The target is a ribosomal-protein-alanine N-acetyltransferase, or possibly one domain of it, from an unclassified Candidatus Bathyarchaeota archaeon. Its site combines an aromatic-rich loop and helix with neighbouring strands bearing charged side chains. The binder is a 120-residue nanobody, numbered sequentially rather than by an antibody scheme.

Target sequence: MEAYSNWGEASWEGVEMGIEIRPFKPEDLDEVYAIERRSFLWPWSKGVFIHFYRVTPHLFLVAIADGRIVGYVMGEMEEDGGVKVGHVINIAVHEAYRRRGIGSRLMGEMERIFRELGAEKVRLEVREGNEEAMAFYRHLGYRETGMLKRYYWGLTAVKMEKSLSDER

Starting binder: DVQLVESGGGLVQAGGSLGLSCAASGTIYGMILKGWYRQAPGKQREMVATSTSGGSTYYADSAKGRFTISRDNAKNTVYLQMNSLKPEDTAVYYCNYISSPSKDLAGEYWGQGTQVTVSS

A model of the two together, with the target as the first chain:
């Protein structure tokens, strides 16, 4: 049974990791940047995070566990051929908290917000060869839909998408 | 590597206009934010205008109603039209492109800047 079972299990008693997800606040910046810097070879600057807070604060979420920032997700709304698309533009989880479902929780909340804003699908880009990230997104229901040459330093990015039309 | 080159700066009298452009070398896909920032001597670099991949535009309060960001997809270029210029608009103007970060790739590109000087 292959399941990334770090998703979605709820118990009102005795099991829940105390993860809170809320909008980013400027006071979170140093902790967010610390995660960003350790997660990527060429991280965004702090100014980029503050910029997105100013222009699309409702699409910038942080995850809190043990009284600290342990991850974040950032998105934007786009249109593609008349279809509203949620675009996940950054996501990271603190290395000590990975594989505990935090990434899945962050993505789930962003997808909920995208759905509320009328997005019919969500898309993201993953570096070709990043098998761990692609496996994570496939587990969440994303599928590969194309490739973007010269996306990162001349390397290829894989476009992945998920439909938000699945009413169950 | 992607390089960003600004042009269109110069000296202009107050009330005048300038158009800035920023061309990216090579083909760029997957950019999520394009923008113009400026830095006056002794001050912090500040956002002037940005345009998202989704087509939304955002302006600093100091730029609203006077500046317009736009792009030409065929030329892979982003523009800043600056009207009703004031001496306080004097600064080095930088273009900035943002992509999703990754472990092996840069997520942020900056140009070298172009000087805009507005005389009284």
């Amino acid at each position: 049974m292959e399941a990334y079972s770090n998703w979605g299990e709820a118990s009102w008693e005795g099991v829940e990791m105390g993860i809170e997800i809320r909008p980013f606040k400027p006071e979170d910046l140093d902790e967010v940047y610390a995660i960003e810097r350790r997660s990527f070879l060429w991280p965004w600057s702090k100014g980029v995070f503050i910029h997105f807070y100013r222009v699309t604060p409702h699409l910038f979420l942080v995850a809190i566990a043990d009284g600290r920032i342990v991850g974040y997700v950032m998105g934007e709304m786009e249109e593609d051929g008349g279809v509203k698309v949620g675009h996940v533009i950054n996501i990271a989880v603190h290395e000590a908290y990975r594989r505990r479902g935090i990434g899945s929780r962050l993505m789930g909340e962003m997808e909920r917000i995208f759905r509320e804003l009328g997005a019919e699908k969500v898309r993201l880009e993953v570096r070709e060869g990043n098998e761990e990230a692609m496996a994570f997104y496939r587990h969440l229901g994303y599928r590969e839909t194309g490739m973007l040459k010269r996306y990162y330093w001349g390397l290829t990015a894989v476009k992945m998408e998920k439909s938000l039309s699945d009413e169950r | 590597d992607v390089q960003l080159v600004e042009s269109g700066g110069g000296l202009v009298q107050a009330g005048g206009s300038l158009g800035l452009s920023c061309a990216a070398s090579g083909t760029i896909y997957g950019m999520i934010l394009k923008g113009w920032y400026r830095q006056a001597p002794g001050k912090q670099r500040e956002m002037v205008a940005t345009s998202t991949s989704g087509g939304s535009t955002y302006y600093a309060d100091s730029a609203k109603g006077r500046f317009t960001i736009s792009r030409d997809n065929a030329k892979n270029t982003v523009y800043l039209q600056m009207n009703s210029l004031k001496p306080e608009d004097t600064a080095v103007y930088y273009c900035n492109y943002i992509s999703s970060p990754s472990k092996d790739l840069a997520g942020e590109y900056w140009g070298q800047g172009t000087q805009v000087t507005v005389s009284s």

All structures and effects on binding here are computed, not measured. Substitutions are always in the binder, and each variant is compared with the parent sequence, the best design up to that point.

Variant 1 has Y to K at position 58 and P to S at position 101. Y58, in CDR2, rests on target V55, and P101, in CDR3, lies against target F40, W44 and N90. What is this pair likely to do to binding?

Prediction: Likely diminish it. The model cannot place the binder reliably. Both substitutions trade a ring for a polar side chain, plausibly costing nonpolar contact.

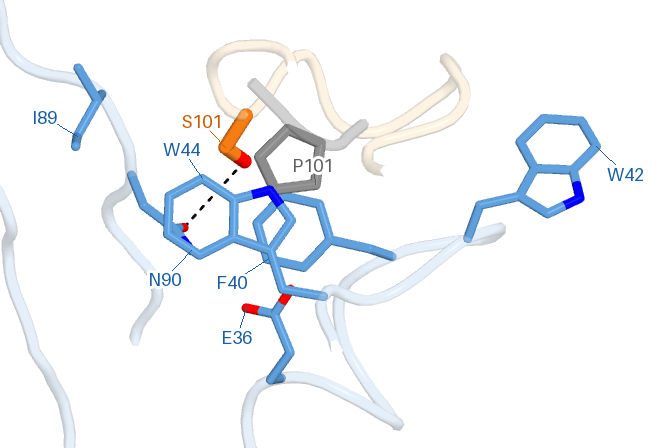
P to S at position 101 near target F40, W44 and N90, with the old side chain gray, the new one orange and target residues blue. These views use one predicted model apiece and draw its polar contacts as dashes; the discussion ignores those that don't recur across predictions.

Variant 2 has A to K at position 106, where the CDR3 alanine touches target W42. Does it bind more tightly than the parent sequence?

Prediction: No, binding is essentially unchanged. K106 still meets W42, and binder L105 adds contact with target R150. Lysine's hydrocarbon stem can probably stand in for alanine's methyl group.

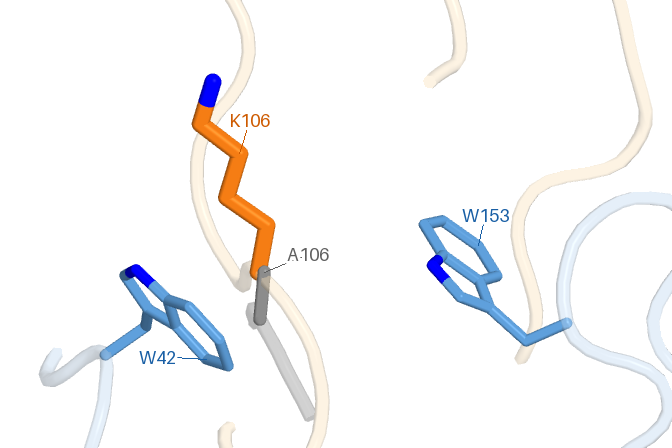
A to K at position 106, beside target W42 and W153.

Variant 3 has S to Y at position 100 and P to R at position 101. S100 hydrogen-bonds to the backbone of target I89, next to P101 and its aromatic partners. Is it worth synthesizing for tighter binding?

Prediction: No, it probably binds worse. No dependable pose emerges. These two bulky side chains may crowd CDR3 where it runs close to the target.

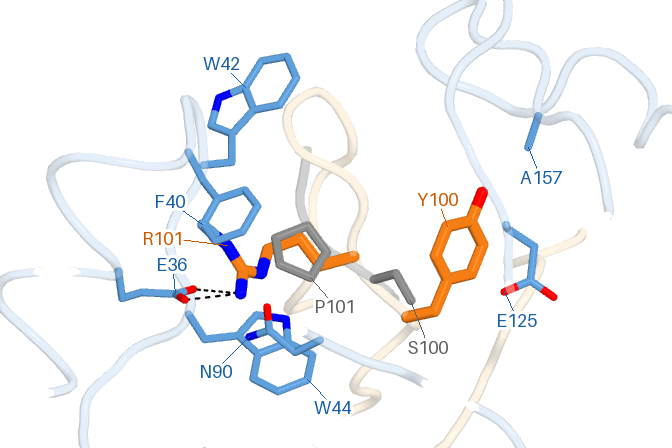
S to Y at position 100 and P to R at position 101, with target F40, W44, N90 and E125.

Variant 4 has T to E at position 50, Y to W at position 58 and S to W at position 100. T50, in CDR2, touches and hydrogen-bonds to target H51, while Y58 and S100 engage target V55 and I89. What is the likely effect on binding?

Prediction: Likely a large loss. The binder's placement becomes uncertain. Three interface residues grow at once, so crowding is plausible, but none can be singled out.

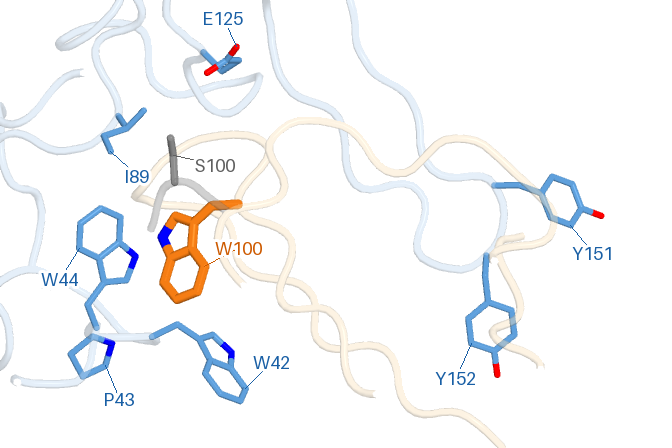
S to W at position 100, among target W42, W44, I89 and E125.

Variant 5 has S to V at position 53 and Y to I at position 58. S53, in CDR2, hydrogen-bonds to target E76 and E78, and Y58 covers target V55. Is binding tighter than for the parent sequence?

Prediction: No; binding is weaker. V53 merely touches E78, while I58 reaches target H51, R54 and V55. Valine has no hydroxyl to offer the carboxylates, though the loss of the tyrosine ring may matter as much or more.

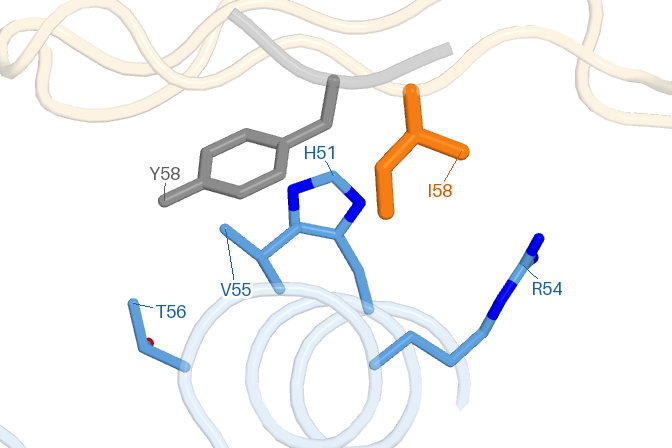
Y to I at position 58, facing target H51, R54 and V55.

Variant 6 changes CDR1, with T to R at position 27, I to K at position 28 and Y to L at position 29. T27 grazes target R150, I28 has no lasting partner, and Y29 skims target L148 through Y151. Is it worth making for tighter binding?

Prediction: No, it probably binds worse. The binder shifts, setting R27 against target Y151 and L29 against target R150 and W153. K28 brushes target K149 and R150, so the added positive charges may be unwelcome beside this basic stretch.

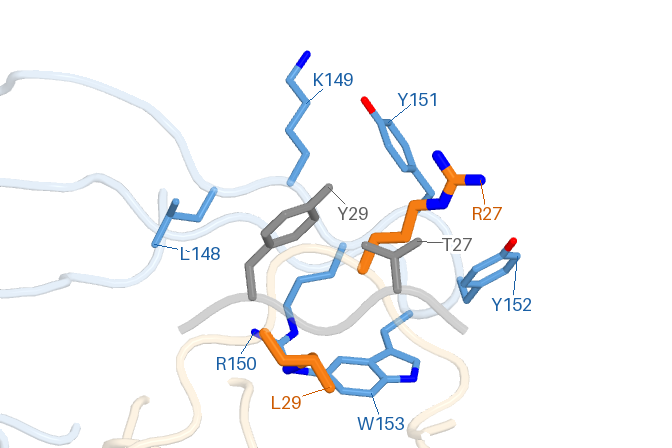
T to R at position 27 and Y to L at position 29, along target L148 through W153.

Variant 7 has Y to L at position 29 and S to E at position 53. These replace the tyrosine skimming target L148 through Y151 and the serine bonded to target E76 and E78. What are they likely to do to binding?

Prediction: Likely nothing. L29 settles against L148 and R150, and E53 touches E78 without the hydrogen bonds. Either those bonds are dispensable or the leucine's packing offsets their loss.

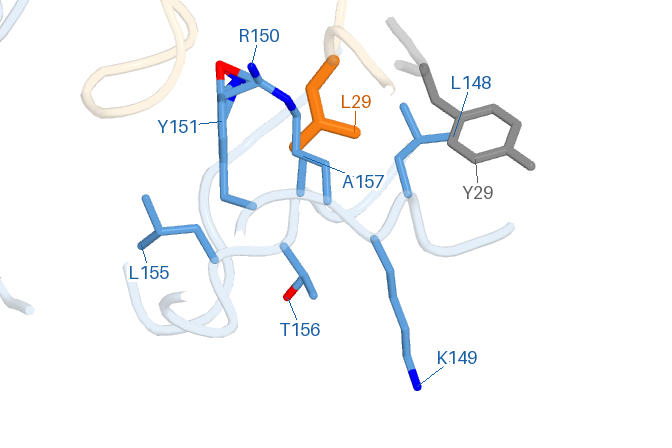
Y to L at position 29, near target L148 and R150.

Variant 8 has I to H at position 28 and G to R at position 30. In CDR1, I28 has no regular partner and G30 only grazes target Y151. Does it bind more tightly than the parent sequence?

Prediction: No, binding is essentially unchanged. H28 brushes target R150, Y151 and Y152, and R30 forms salt bridges with target E78 and E125. Stripping water from the charged groups may cost as much as pairing them returns.

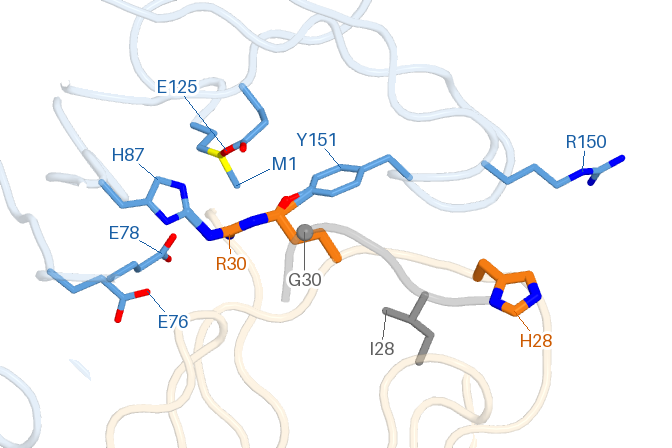
I to H at position 28 and G to R at position 30, with target E78, E125, R150 and Y151.

Variant 9 has S to L at position 100, P to L at position 101 and G to P at position 107. S100 bonds to target I89, P101 contacts target F40, W44 and N90, and the G107 backbone hydrogen-bonds to W44. Is it worth synthesizing for tighter binding?

Prediction: No, it probably binds worse. The binder moves, putting L100 on target W44 and I89, L101 on target E125 and P107 on target W42. Binder S53 loses its hydrogen bonds, despite new contacts nearby. Leucine has no hydroxyl and proline no backbone NH, so nonpolar contact appears to replace the polar anchors poorly here.

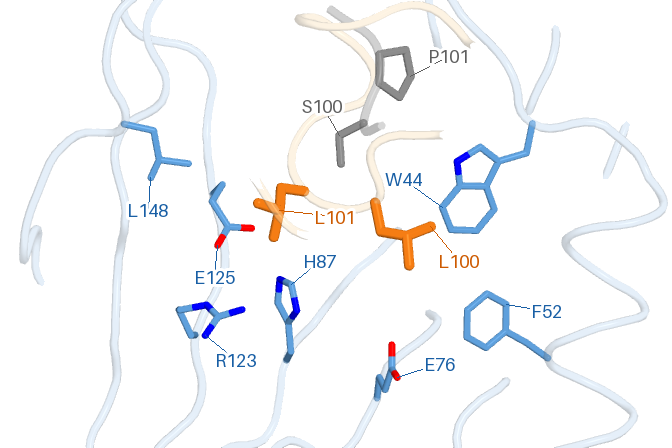
S to L at position 100 and P to L at position 101 near target W44 and E125, with the old binder laid onto the new pose.

Variant 10 has only S to T at position 53, the serine bonded to target E76 and E78. What is this likely to do to binding?

Prediction: Likely nothing. T53 bonds to E76 through its backbone, while binder S99, S100 and A106 lose their links to target W44, I89 and W42. The serine's particular bonds seem replaceable, but the contacts do not explain why the CDR3 losses cost so little.

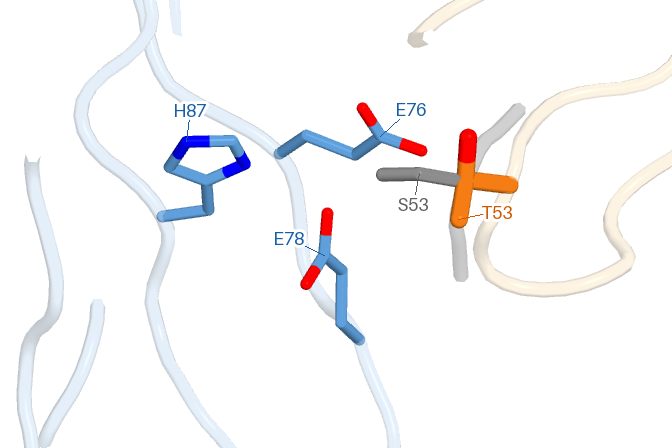
S to T at position 53, beside target E76, E78 and H87.

Variant 11 has S to T at position 53, G to D at position 54 and Y to D at position 58. S53 bonds to target E76 and E78, G54 skims E76 through E78, and Y58 rests on target V55. Is binding tighter than for the parent sequence?

Prediction: No; binding is weaker. The complex cannot be modelled with confidence. Since T53 alone is tolerated, suspicion falls on the aspartates: D54 may repel the glutamates, and D58 offers valine little nonpolar surface.

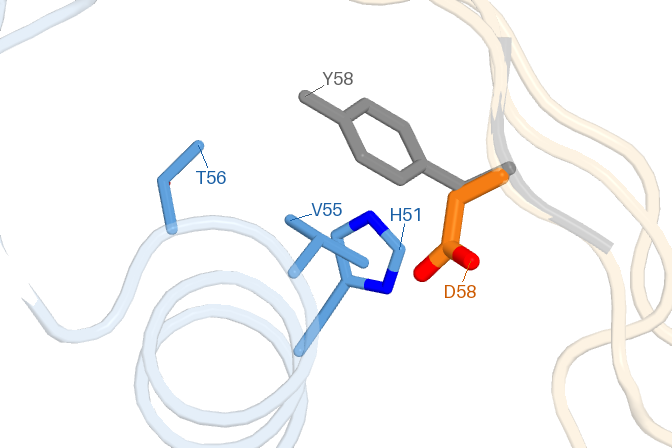
Y to D at position 58 near target H51, V55 and T56, with the variant laid onto the earlier design's pose.

Variant 12 has A to K at position 106 and G to E at position 107. A106 touches target W42, and the G107 backbone bonds to target W44. Is it worth making for tighter binding?

Prediction: Probably not; binding looks unchanged. In a shifted pose, K106 meets target F40 and W44 and hydrogen-bonds to target N90, while E107 only brushes target W44 and Y152. Binder S99 and S100 lose their hydrogen bonds, but binder D104 gains one to target N130. The exchanges seem to cancel.

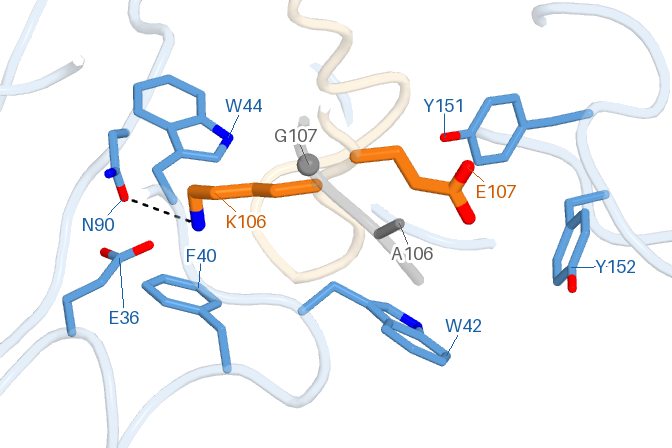
A to K at position 106 and G to E at position 107, with target F40, W44, N90 and Y152.

Variant 13 has Y to W at position 29, T to Q at position 50 and I to L at position 98. Y29 skims target L148 through Y151, T50 bonds to target H51, and I98, in CDR3, sits against target W44 and V48. What is the likely effect on binding?

Prediction: Likely a decrease. No trustworthy pose is found. Glutamine, like glutamate earlier, may be too long for the threonine's place, though the other substitutions could be responsible.

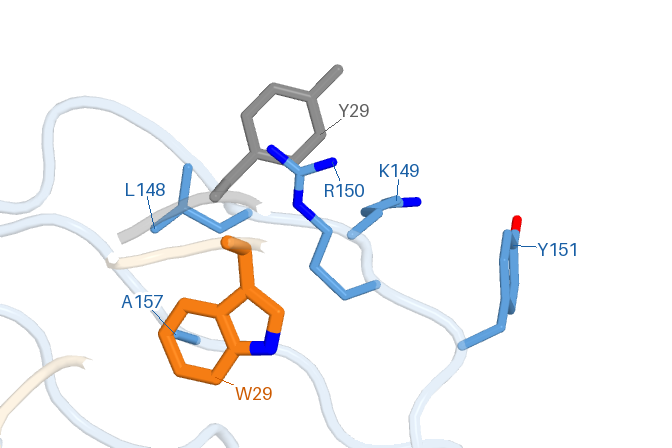
Y to W at position 29, near target L148, R150 and Y151.

Variant 14 has S to N at position 56 and A to K at position 106. S56, in CDR2, has no persistent partner, and A106 touches target W42. Does it bind more tightly than the parent sequence?

Prediction: Yes, it binds more tightly. N56 grazes target T56, and K106 stays on W42. Binder P101 gains target E36, binder S102 forms a backbone-to-backbone hydrogen bond with W42, and binder L105 leaves target L155. K106 alone is neutral, which points to N56 or the combination, though N56's faint contact hardly explains the gain. This variant becomes the parent sequence.

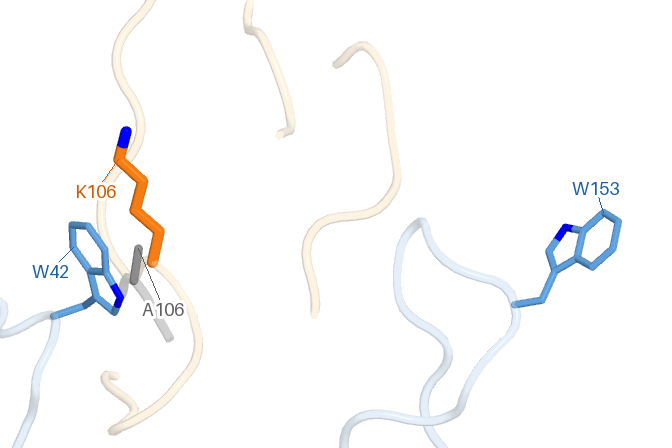
A to K at position 106, with target W42 and W153.

Variant 15 has K to T at position 103, where the CDR3 lysine brushes target S39, F40 and L41. Is it worth synthesizing for tighter binding?

Prediction: Yes, likely worth it. T103 lies lightly against target E125 and R127, and binder E108 gains target V48. Binder P101 lets go of target E36, and binder S102 loses its backbone bonds to target L41 and W42. A short, uncharged residue may let the loop settle near R127, although the contacts give no clear reason. T103 joins N56 and K106 in the parent sequence.

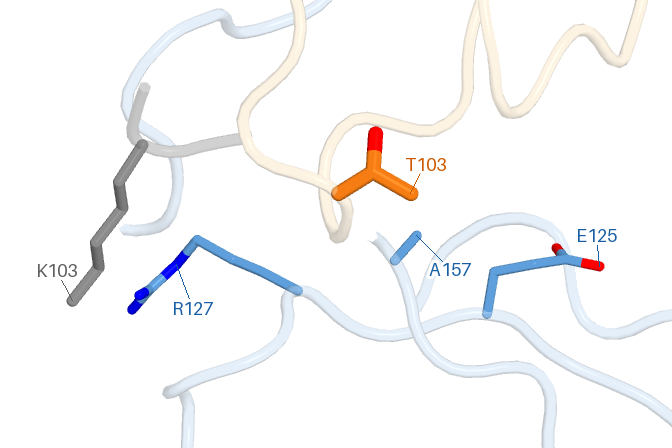
K to T at position 103 near target E125 and R127, with the old binder laid onto the new pose.

Variant 16 has I to F at position 32, a CDR1 residue now lying against target W44 and I89. What is this likely to do to binding?

Prediction: Likely nothing. F32 keeps both partners and adds target F52, E76 and H87, while binder E108 loses target V48. This spot appears to accept either hydrophobic side chain without rewarding extra bulk.

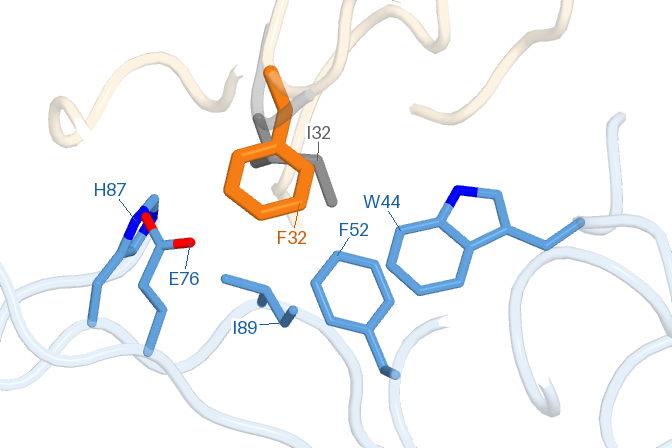
I to F at position 32, among target W44, F52, E76, H87 and I89.

Variant 17 has T to Q at position 103 and K to V at position 106. T103 grazes target E125 and R127, and K106 leans on target W42. Is binding tighter than for the parent sequence?

Prediction: No; binding is weaker. V106 keeps W42, but Q103 skims target S39, F40, N130 and A133. Binder S53 gains bonds to target E76, while binder T52 and E108 lose contacts. Q103 sits roughly where the lysine did, hinting that long side chains suit this position less well, though valine may contribute.

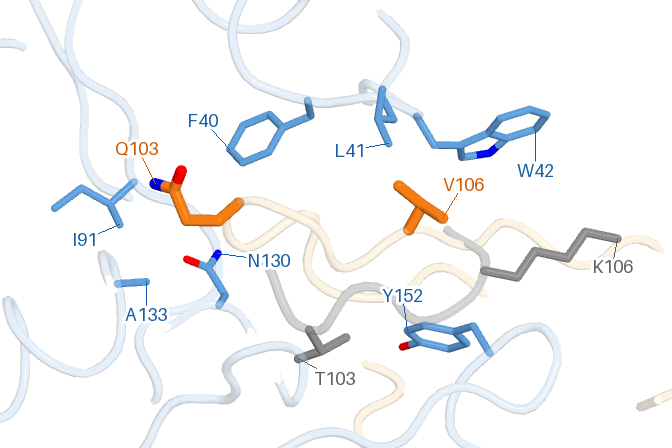
T to Q at position 103 and K to V at position 106 near target F40, W42 and N130, with the old binder laid onto the new pose.

Variant 18 has G to A at position 30, P to Q at position 101 and S to Y at position 102. G30 now lacks a steady partner, P101 contacts target F40, W44 and N90, and S102 hydrogen-bonds to the backbone of target E125. Is it worth making for tighter binding?

Prediction: Yes, likely worth it. Q101 keeps the proline's partners and hydrogen-bonds to target E36 and the backbone of target W42. Its own backbone pairs with that of target I89. A30 touches E125, Y102 covers E125 and target A157, and binder S100 trades its I89 bond for one to E125. Glutamine's neutral amide may reach polar partners in a way that serine, arginine and leucine cannot, but the three substitutions share the credit. All are kept.

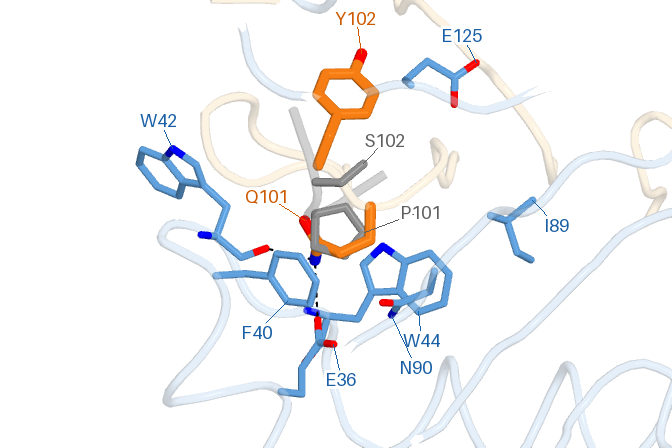
P to Q at position 101 and S to Y at position 102, with target E36, F40, W44, I89 and E125.

Variant 18 is the best design overall, differing from the start by A30, N56, Q101, Y102, T103 and K106. Its predicted binding is far better than the starting binder's, and its modelled interface is moderately confident.

Final binder: DVQLVESGGGLVQAGGSLGLSCAASGTIYAMILKGWYRQAPGKQREMVATSTSGGNTYYADSAKGRFTISRDNAKNTVYLQMNSLKPEDTAVYYCNYISSQYTDLKGEYWGQGTQVTVSS

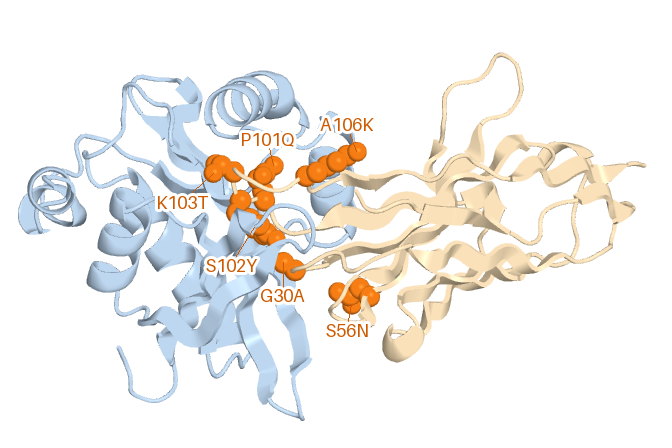
The whole final complex, with the target pale blue, the binder pale orange and side chains that differ from the start as orange spheres.

The predictions favor a binder that covers the target's aromatic surface while satisfying the polar groups around it. Hydrophobic side chains at binder positions 32, 33 and 98 cover target W44, V48, H51, F52 and I89, and binder S99 and E108 hydrogen-bond to target W44 and S45. In CDR3, the favored combination is a small hydroxyl at 100, glutamine at 101, tyrosine at 102 and a short polar residue at 103, with alanine at CDR1 position 30. Lysine at 106 accompanies asparagine at 56. In CDR2, T50 suits target H51, Y58 suits target V55, and small neutral residues at 52 through 54 meet target E76 and E78, with some latitude at 53.

The predictions argue against bulk at 100, longer side chains at 50, replacing Y58, acid at 54, proline at 107 and positive charges at 27 and 28. Each warning comes from combined substitutions, so it is tentative for any single position. Extra contacts or salt bridges alone do not guarantee a predicted gain.